Substitutions in a minibinder against CheW

The target was CheW from Chthonomadaceae, an adaptor protein of bacterial chemotaxis. The sequence used may represent one domain of it.

Target sequence: MAPTTEAAERELQLVAFRLARETYGIEIAAINEIIRPQEVTHVPRSAEDLKGIINLRGKIVPIVNLRRRLGLPEAEEPAAEARTSASSQRVIVVNYDGSLVGLEVDSVVGVLRLSETLIEKPAEMVETVDSEFVLGVGKHQDELIILLNVEAVLKPSDVSGR

Starting minibinder, 93 residues: ESKMYRRILRKVERALKKNGISKKVREEILRRVREHYEEMVREQQIEDTDDENYILFILVEIDEDDNVRLYLLLLDKDGDALLFANIKVPRNQ

Folding the sequences together gives this model.
């Protein structure tokens, strides 16, 4: 009987971004591109967490209000001249199951490498975000990184009415 | 052509060579990087500059379907994203 061996350590490559006072990550493979915010076209009778749509080089891309989707408080805006507000905002365009969706974020921080073995399952104590939208929590340089569940964020809302 | 533009292309080619990517596939990937960079400049998403004060992340991998994947993220000195590219080219074309 062979001894038990730890699984080979896999690393996730994440693009890290800020939303409210938290840092999130999305696997880099899910991202199609990152652009500056554009004026959106409003869509009648759309969900409240849909900001609108844009035309990205001939493709119609819905833009999700990610703060609203995640239930986060409204941003505490710094002074108008502060660089960490409007000028830092980005739209992360993700590709999931062939659909392009834009996620508006406060800023993009960079790329992080996290070992999968060091990512903990979300505790019910991730108090600012429902655990359904979280794949896990990792630590990078003493900062917590919330790994976003893109699949959950992009799923249509349940229509149960309850 | 700016110094930033030329450096991005040089670093991409170096990364592709290190991963054993054929010359034909490297040329196609470089063509796509040029197109994307030029699109971003035309759309005023980035400024074509000789400033070398930036951070460049490049990842090359082979996916499960035998495609070469190139990911590229360019950040300015303040850490703000300037450019992201996600390119897929079949390894055997």
């Amino acid at each position: 009987m062979a001894p038990t061996t730890e699984a080979a350590e896999r690393e996730l490559q994440l693009v890290a971004f800020r939303l409210a006072r938290e840092t999130y990550g999305i696997e880099i493979a899910a991202i199609n591109e990152i652009i500056r915010p554009q004026e959106v076209t409003h869509v009648p009778r759309s969900a409240e967490d849909l900001k609108g749509i844009i035309n990205l080089r001939g493709k119609i891309v819905p833009i999700v209000n990610l703060r609203r989707r995640l239930g986060l408080p409204e941003a505490e805006e710094p002074a108008a001249e502060a660089r960490t507000s409007a000028s830092s905002q980005r739209v992360i365009v993700v590709n999931y199951d062939g659909s392009l969706v834009g996620l508006e974020v406060d800023s993009v921080v960079g790329v992080l490498r996290l070992s999968e073995t060091l990512i903990e399952k979300p505790a019910e104590m991730v108090e600012t975000v429902d655990s359904e939208f979280v794949l896990g929590v990792g630590k990078h340089q003493d900062e917590l990184i919330i790994l976003l569940n893109v699949e959950a964020v992009l799923k249509p809302s349940d229509v149960s009415g309850r | 052509e700016s110094k930033m533009y030329r450096r991005i292309l040089r670093k991409v080619e170096r990364a592709l060579k290190k991963n054993g990517i054929s010359k034909k596939v490297r040329e196609e990937i470089l063509r796509r990087v040029r197109e994307h960079y030029e699109e971003m400049v035309r759309e005023q998403q980035i400024e074509d500059t000789d400033d070398e004060n930036y951070i460049l992340f490049i990842l090359v991998e082979i996916d499960e379907d035998d495609n070469v994947r190139l990911y590229l993220l360019l950040l300015d000195k303040d850490g703000d994203a300037l450019l992201f590219a996600n390119i897929k080219v079949p390894r055997n074309q």

The site on CheW centred on the stretch from I28 to R36 and the strand from V108 to V111, with polar residues such as Q13, R57 and R90 around them. The binder met it with three strands, its second helix and nearby loops. All structures and binding effects described here were computed, and however plausible, none was measured. Each mutant was made from the current lead, initially the starting design, and compared with it.

Y71F removed the hydroxyl from a tyrosine on the binder's second strand that lay against target I28 and A29. The mutant was a far poorer predicted binder. It could not be placed reliably on CheW, and since the hydroxyl had no identified hydrogen bond to the target, the contacts did not explain the loss.

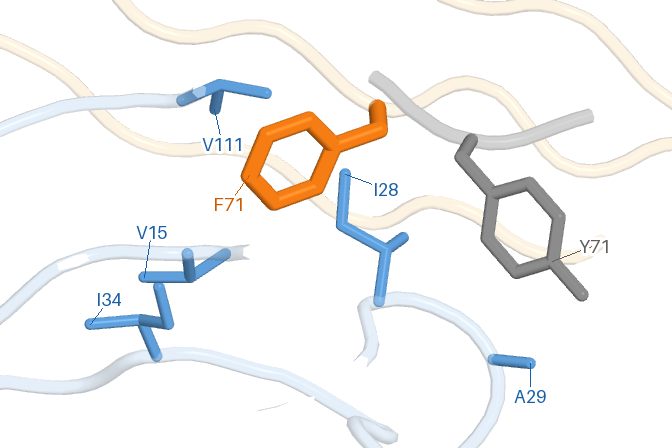
Y71F is shown near target I28 and A29, with the old side chain gray, the new one orange and target residues blue. The close-ups each come from a single predicted structure, whose polar contacts are dashed; the text counts only contacts that most of the models share.

F84W enlarged a ring on the binder's third strand that nestled against target I28 and I31 through I34. Predicted binding was greatly reduced, and no dependable complex emerged. The indole may have been too bulky for a space that fitted phenylalanine closely.

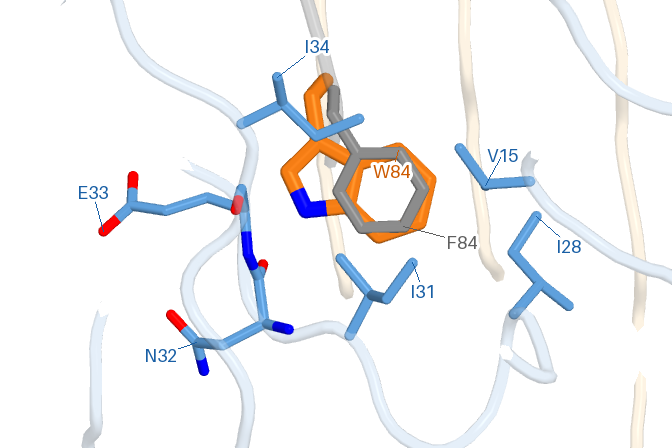
F84W is shown with target I28 and I31 through I34.

Y71Q replaced the binder ring beside target I28 and A29 with an amide, while D76H changed a loop residue with no steady target contact. The pair ranked far lower, with its position on CheW uncertain. Glutamine would plausibly cover this nonpolar patch poorly, though the two effects were not separated.

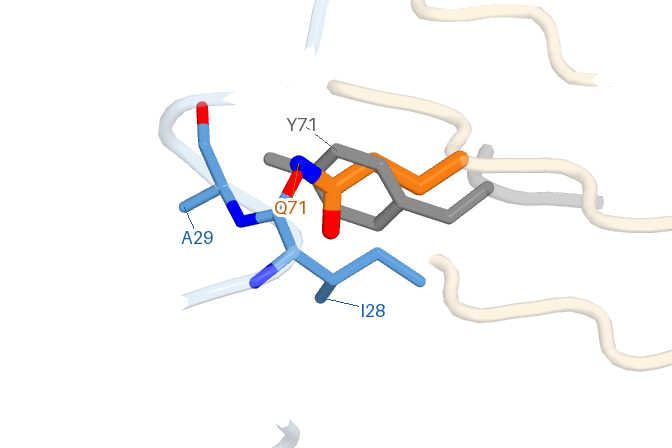
Y71Q is shown beside target I28 and A29.

Q45G removed a binder loop side chain. The glutamine had rested on target I35 and R36, hydrogen bonding through its backbone to R36 and through its side chain to that residue's backbone. Predicted binding was reduced, and the binding geometry was unresolved. Glycine probably gave up the side chain's grip and loosened the loop.

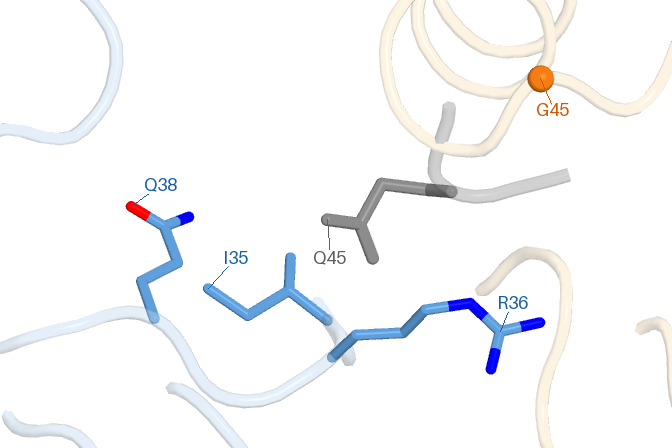
Q45G is overlaid on the earlier design's pose, with target I35, R36 and Q38.

E43V replaced a glutamate on the binder's second helix that formed a salt bridge with target R57, and F84Y added a hydroxyl to the ring against target I28 and I31 through I34. This was a much poorer predicted binder, without a trustworthy pose. Either losing the charge pair or burying a polar group could have been responsible.

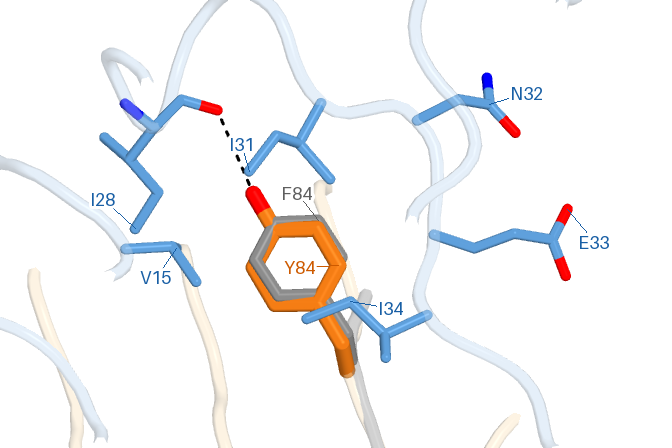
F84Y is shown with target V15, I28, I31 and I34.

L59D put an acid on the binder's first strand, where leucine had touched target Q13. Predicted binding was essentially unchanged, and the substitution was not kept. Aspartate still touched Q13 and added a salt bridge to target R113, a gain perhaps offset by the cost of shedding water and its poor suitability for strands.

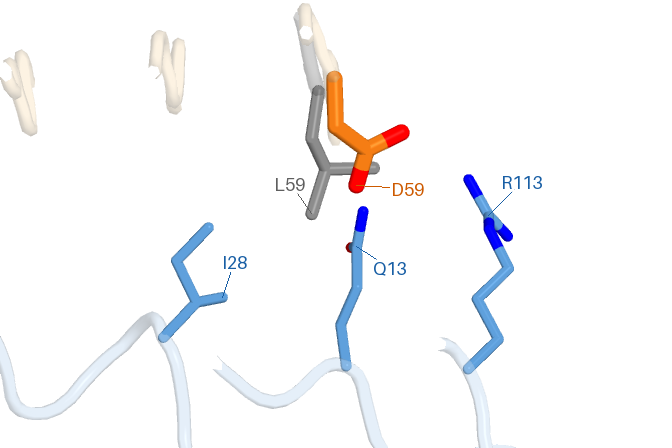
L59D is shown with target Q13, I28 and R113.

D76K reversed the charge of the binder loop residue that lacked a steady partner, and came with F84Y at the ring facing target I28 and I31 through I34. The mutant ranked far lower and had no reliable placement. Suspicion fell on the tyrosine, shared with the earlier E43V mutant, although it was never tested alone.

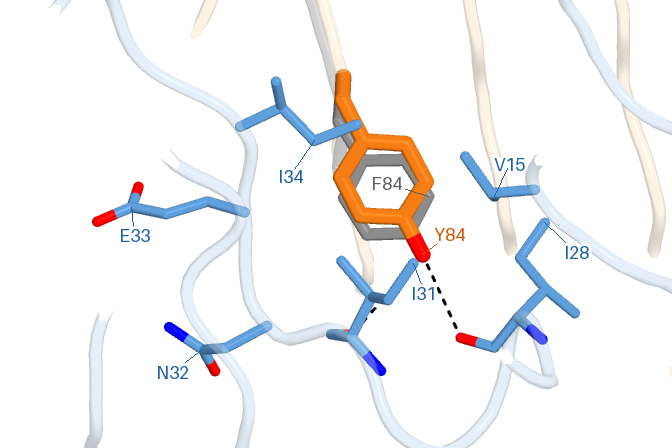
F84Y is shown among target I28, I31, N32, E33 and I34.

L73K introduced a charge on the binder's second strand, where leucine sat against target G110 and V111. Predicted binding was sharply reduced. No convincing complex was found, probably because lysine's charge would have been buried against a largely nonpolar surface.

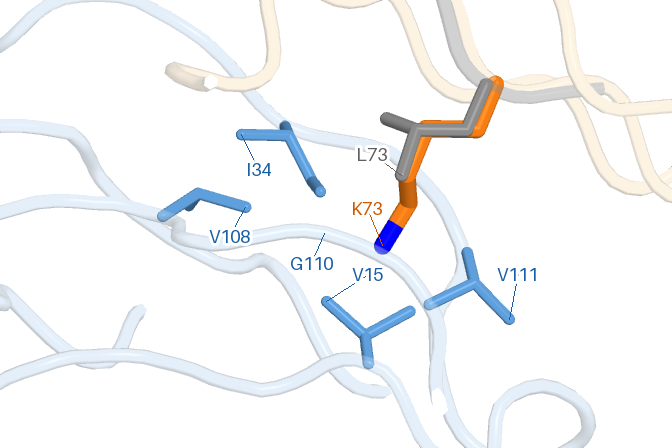
L73K is overlaid on the earlier design's pose, with target I34, V108, G110 and V111.

Q44S shortened a binder loop residue that only grazed target R36. The mutant ranked about the same, so the starting design remained the current lead. Serine brushed R36 just as lightly, suggesting that this side chain contributed little.

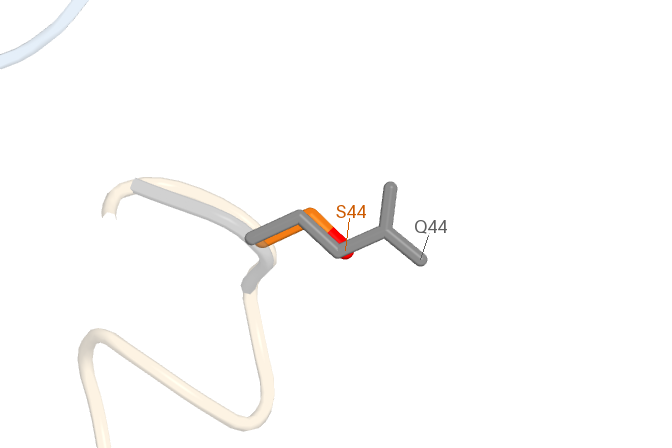
Q44S is shown with no target residue close enough to be drawn.

F57Q and L59Q placed amides on the binder's first strand, where phenylalanine had contacted target I28 and V111, and leucine target Q13. Predicted binding was improved, and this mutant became the current lead. Binder Q57 lost the I28 contact but stayed against V111 and hydrogen bonded to its backbone. Binder Q59 kept the Q13 contact and hydrogen bonded to target R113, while the unchanged binder E61 gained a hydrogen bond to Q13. These polar pairings likely outweighed the lost nonpolar contact, but neither substitution could be credited alone.

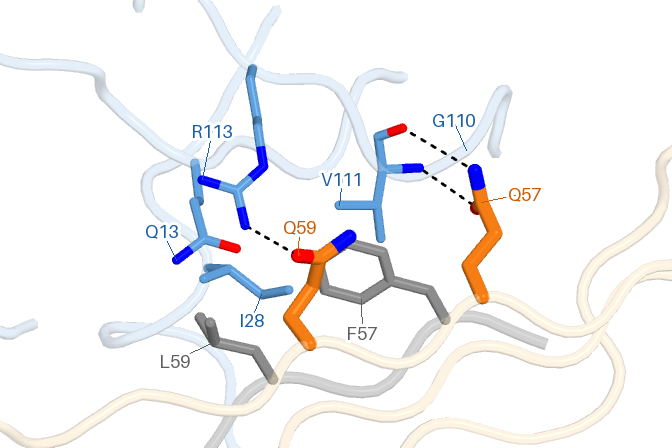
F57Q and L59Q are shown with target Q13, I28, V111 and R113.

Q59V exchanged the new glutamine, which touched target Q13 and bonded to R113, for a small branched side chain. The result was a far better predicted binder and became the current lead. Valine retained the Q13 contact, yet the bond to R113 disappeared, as did that between binder E61 and Q13. The contacts therefore did not explain the gain; valine's preference for strands may have steadied the binder's sheet.

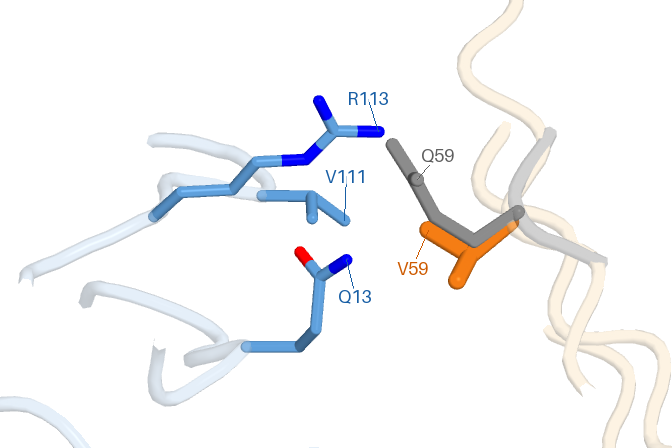
Q59V is shown with target Q13, V111 and R113.

Q57I put a nonpolar side chain in place of the binder amide bonded to the backbone of target V111. It ranked far lower, with no well-defined bound arrangement. Isoleucine could not supply that bond, but neither had the original phenylalanine, so its branched shape may also have fitted badly.

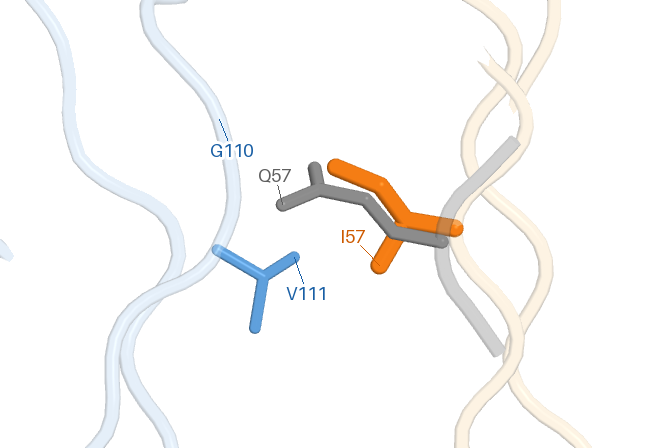
Q57I is shown beside target G110 and V111.

Q44G, E61R and Y71F were made together. In the current lead, binder Q44 and E61 had no steady target contact, while Y71 lay on target I28 and A29. The mutant ranked higher, and all three substitutions were carried forward. R61 reached from the first strand to hydrogen bond with target Q13, F71 kept the tyrosine's contacts, and G44 skimmed target R36. The new bond may have helped, though no substitution was isolated. Y71F had been very damaging alone in the starting design, so its effect apparently depended on the surrounding sequence.

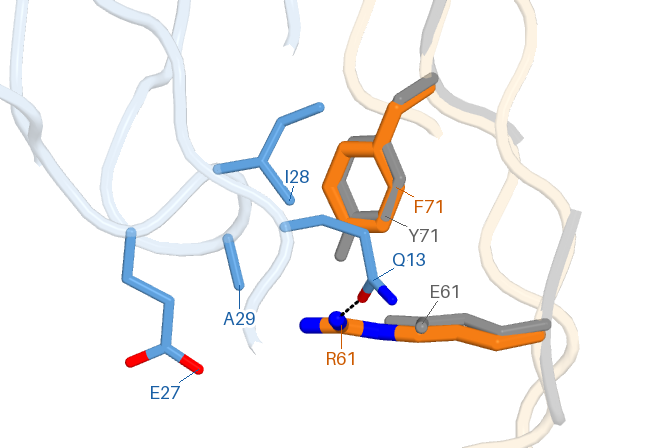
Y71F and E61R are shown with target Q13, E27, I28 and A29.

L73I moved the branch point of the binder side chain resting on target G110 and V111. Predicted binding was reduced, and leucine was retained. Isoleucine made only glancing contact with target I34, V108, G110 and V111, suggesting that leucine's shape mattered as well as its nonpolar character.

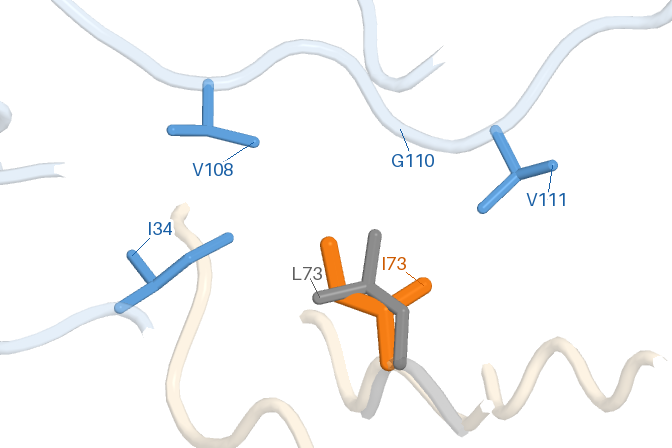
L73I is shown with target I34, V108, G110 and V111.

E43R, F84M and N86Q respectively reversed the binder charge paired with target R57, replaced the ring against target I28 and I31 through I34, and lengthened a third-strand amide bonded to the I31 backbone. Predicted binding was greatly reduced, and the complex could not be modelled with confidence. Repulsion from R57, loss of the flat ring and a misplaced amide were all possible causes.

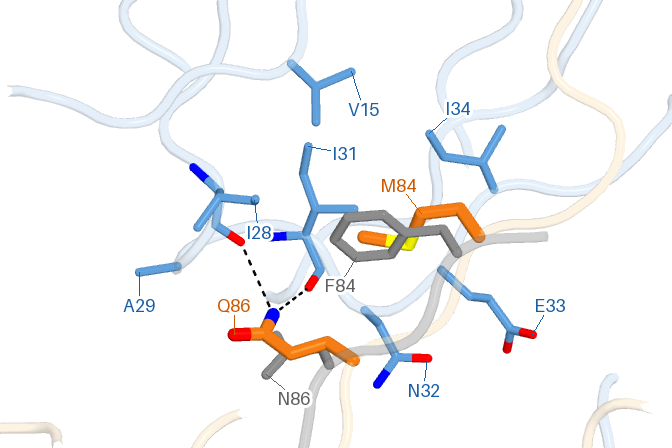
F84M and N86Q are shown with target I28, I31, N32 and I34.

The best design overall carried Q44G, F57Q, L59V, E61R and Y71F. It was a far better predicted binder than the start, with a confidently modelled interface.

Final sequence: ESKMYRRILRKVERALKKNGISKKVREEILRRVREHYEEMVREGQIEDTDDENYILQIVVRIDEDDNVRLFLLLLDKDGDALLFANIKVPRNQ

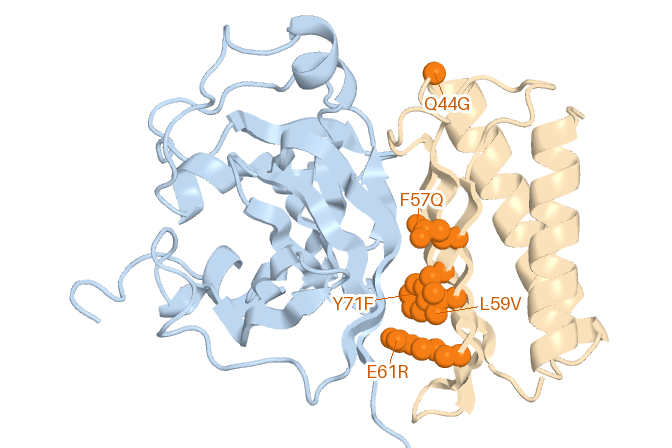
The final complex is shown with the target pale blue, the binder pale orange and side chains that differ from the start as orange spheres.

Overall, the predictions favored closely fitted nonpolar side chains at the centre: binder F84 against target I28 and I31 through I34, L73 against target G110 and V111, and an aromatic ring at binder position 71 over target I28 and A29. On the binder's first strand, they favored glutamine at 57 bonding to the target V111 backbone, with valine at 59 and arginine at 61 beside target Q13. Of these three, only valine's benefit was shown alone.

Around this centre, the favored design kept acidic E39 and E43 paired with target R57, Q45 bonded to target R36, and N86 bonded to the target I31 backbone. Binder D80 and the A81 backbone also hydrogen bonded to target S88 and R90, respectively, while position 44 appeared tolerant. The predictions disfavored tryptophan at binder position 84, lysine or isoleucine at 73, isoleucine at 57 and glycine at 45. Other replacements of F84 and loss of the acid at 43 also looked unfavorable, though only in combined mutants.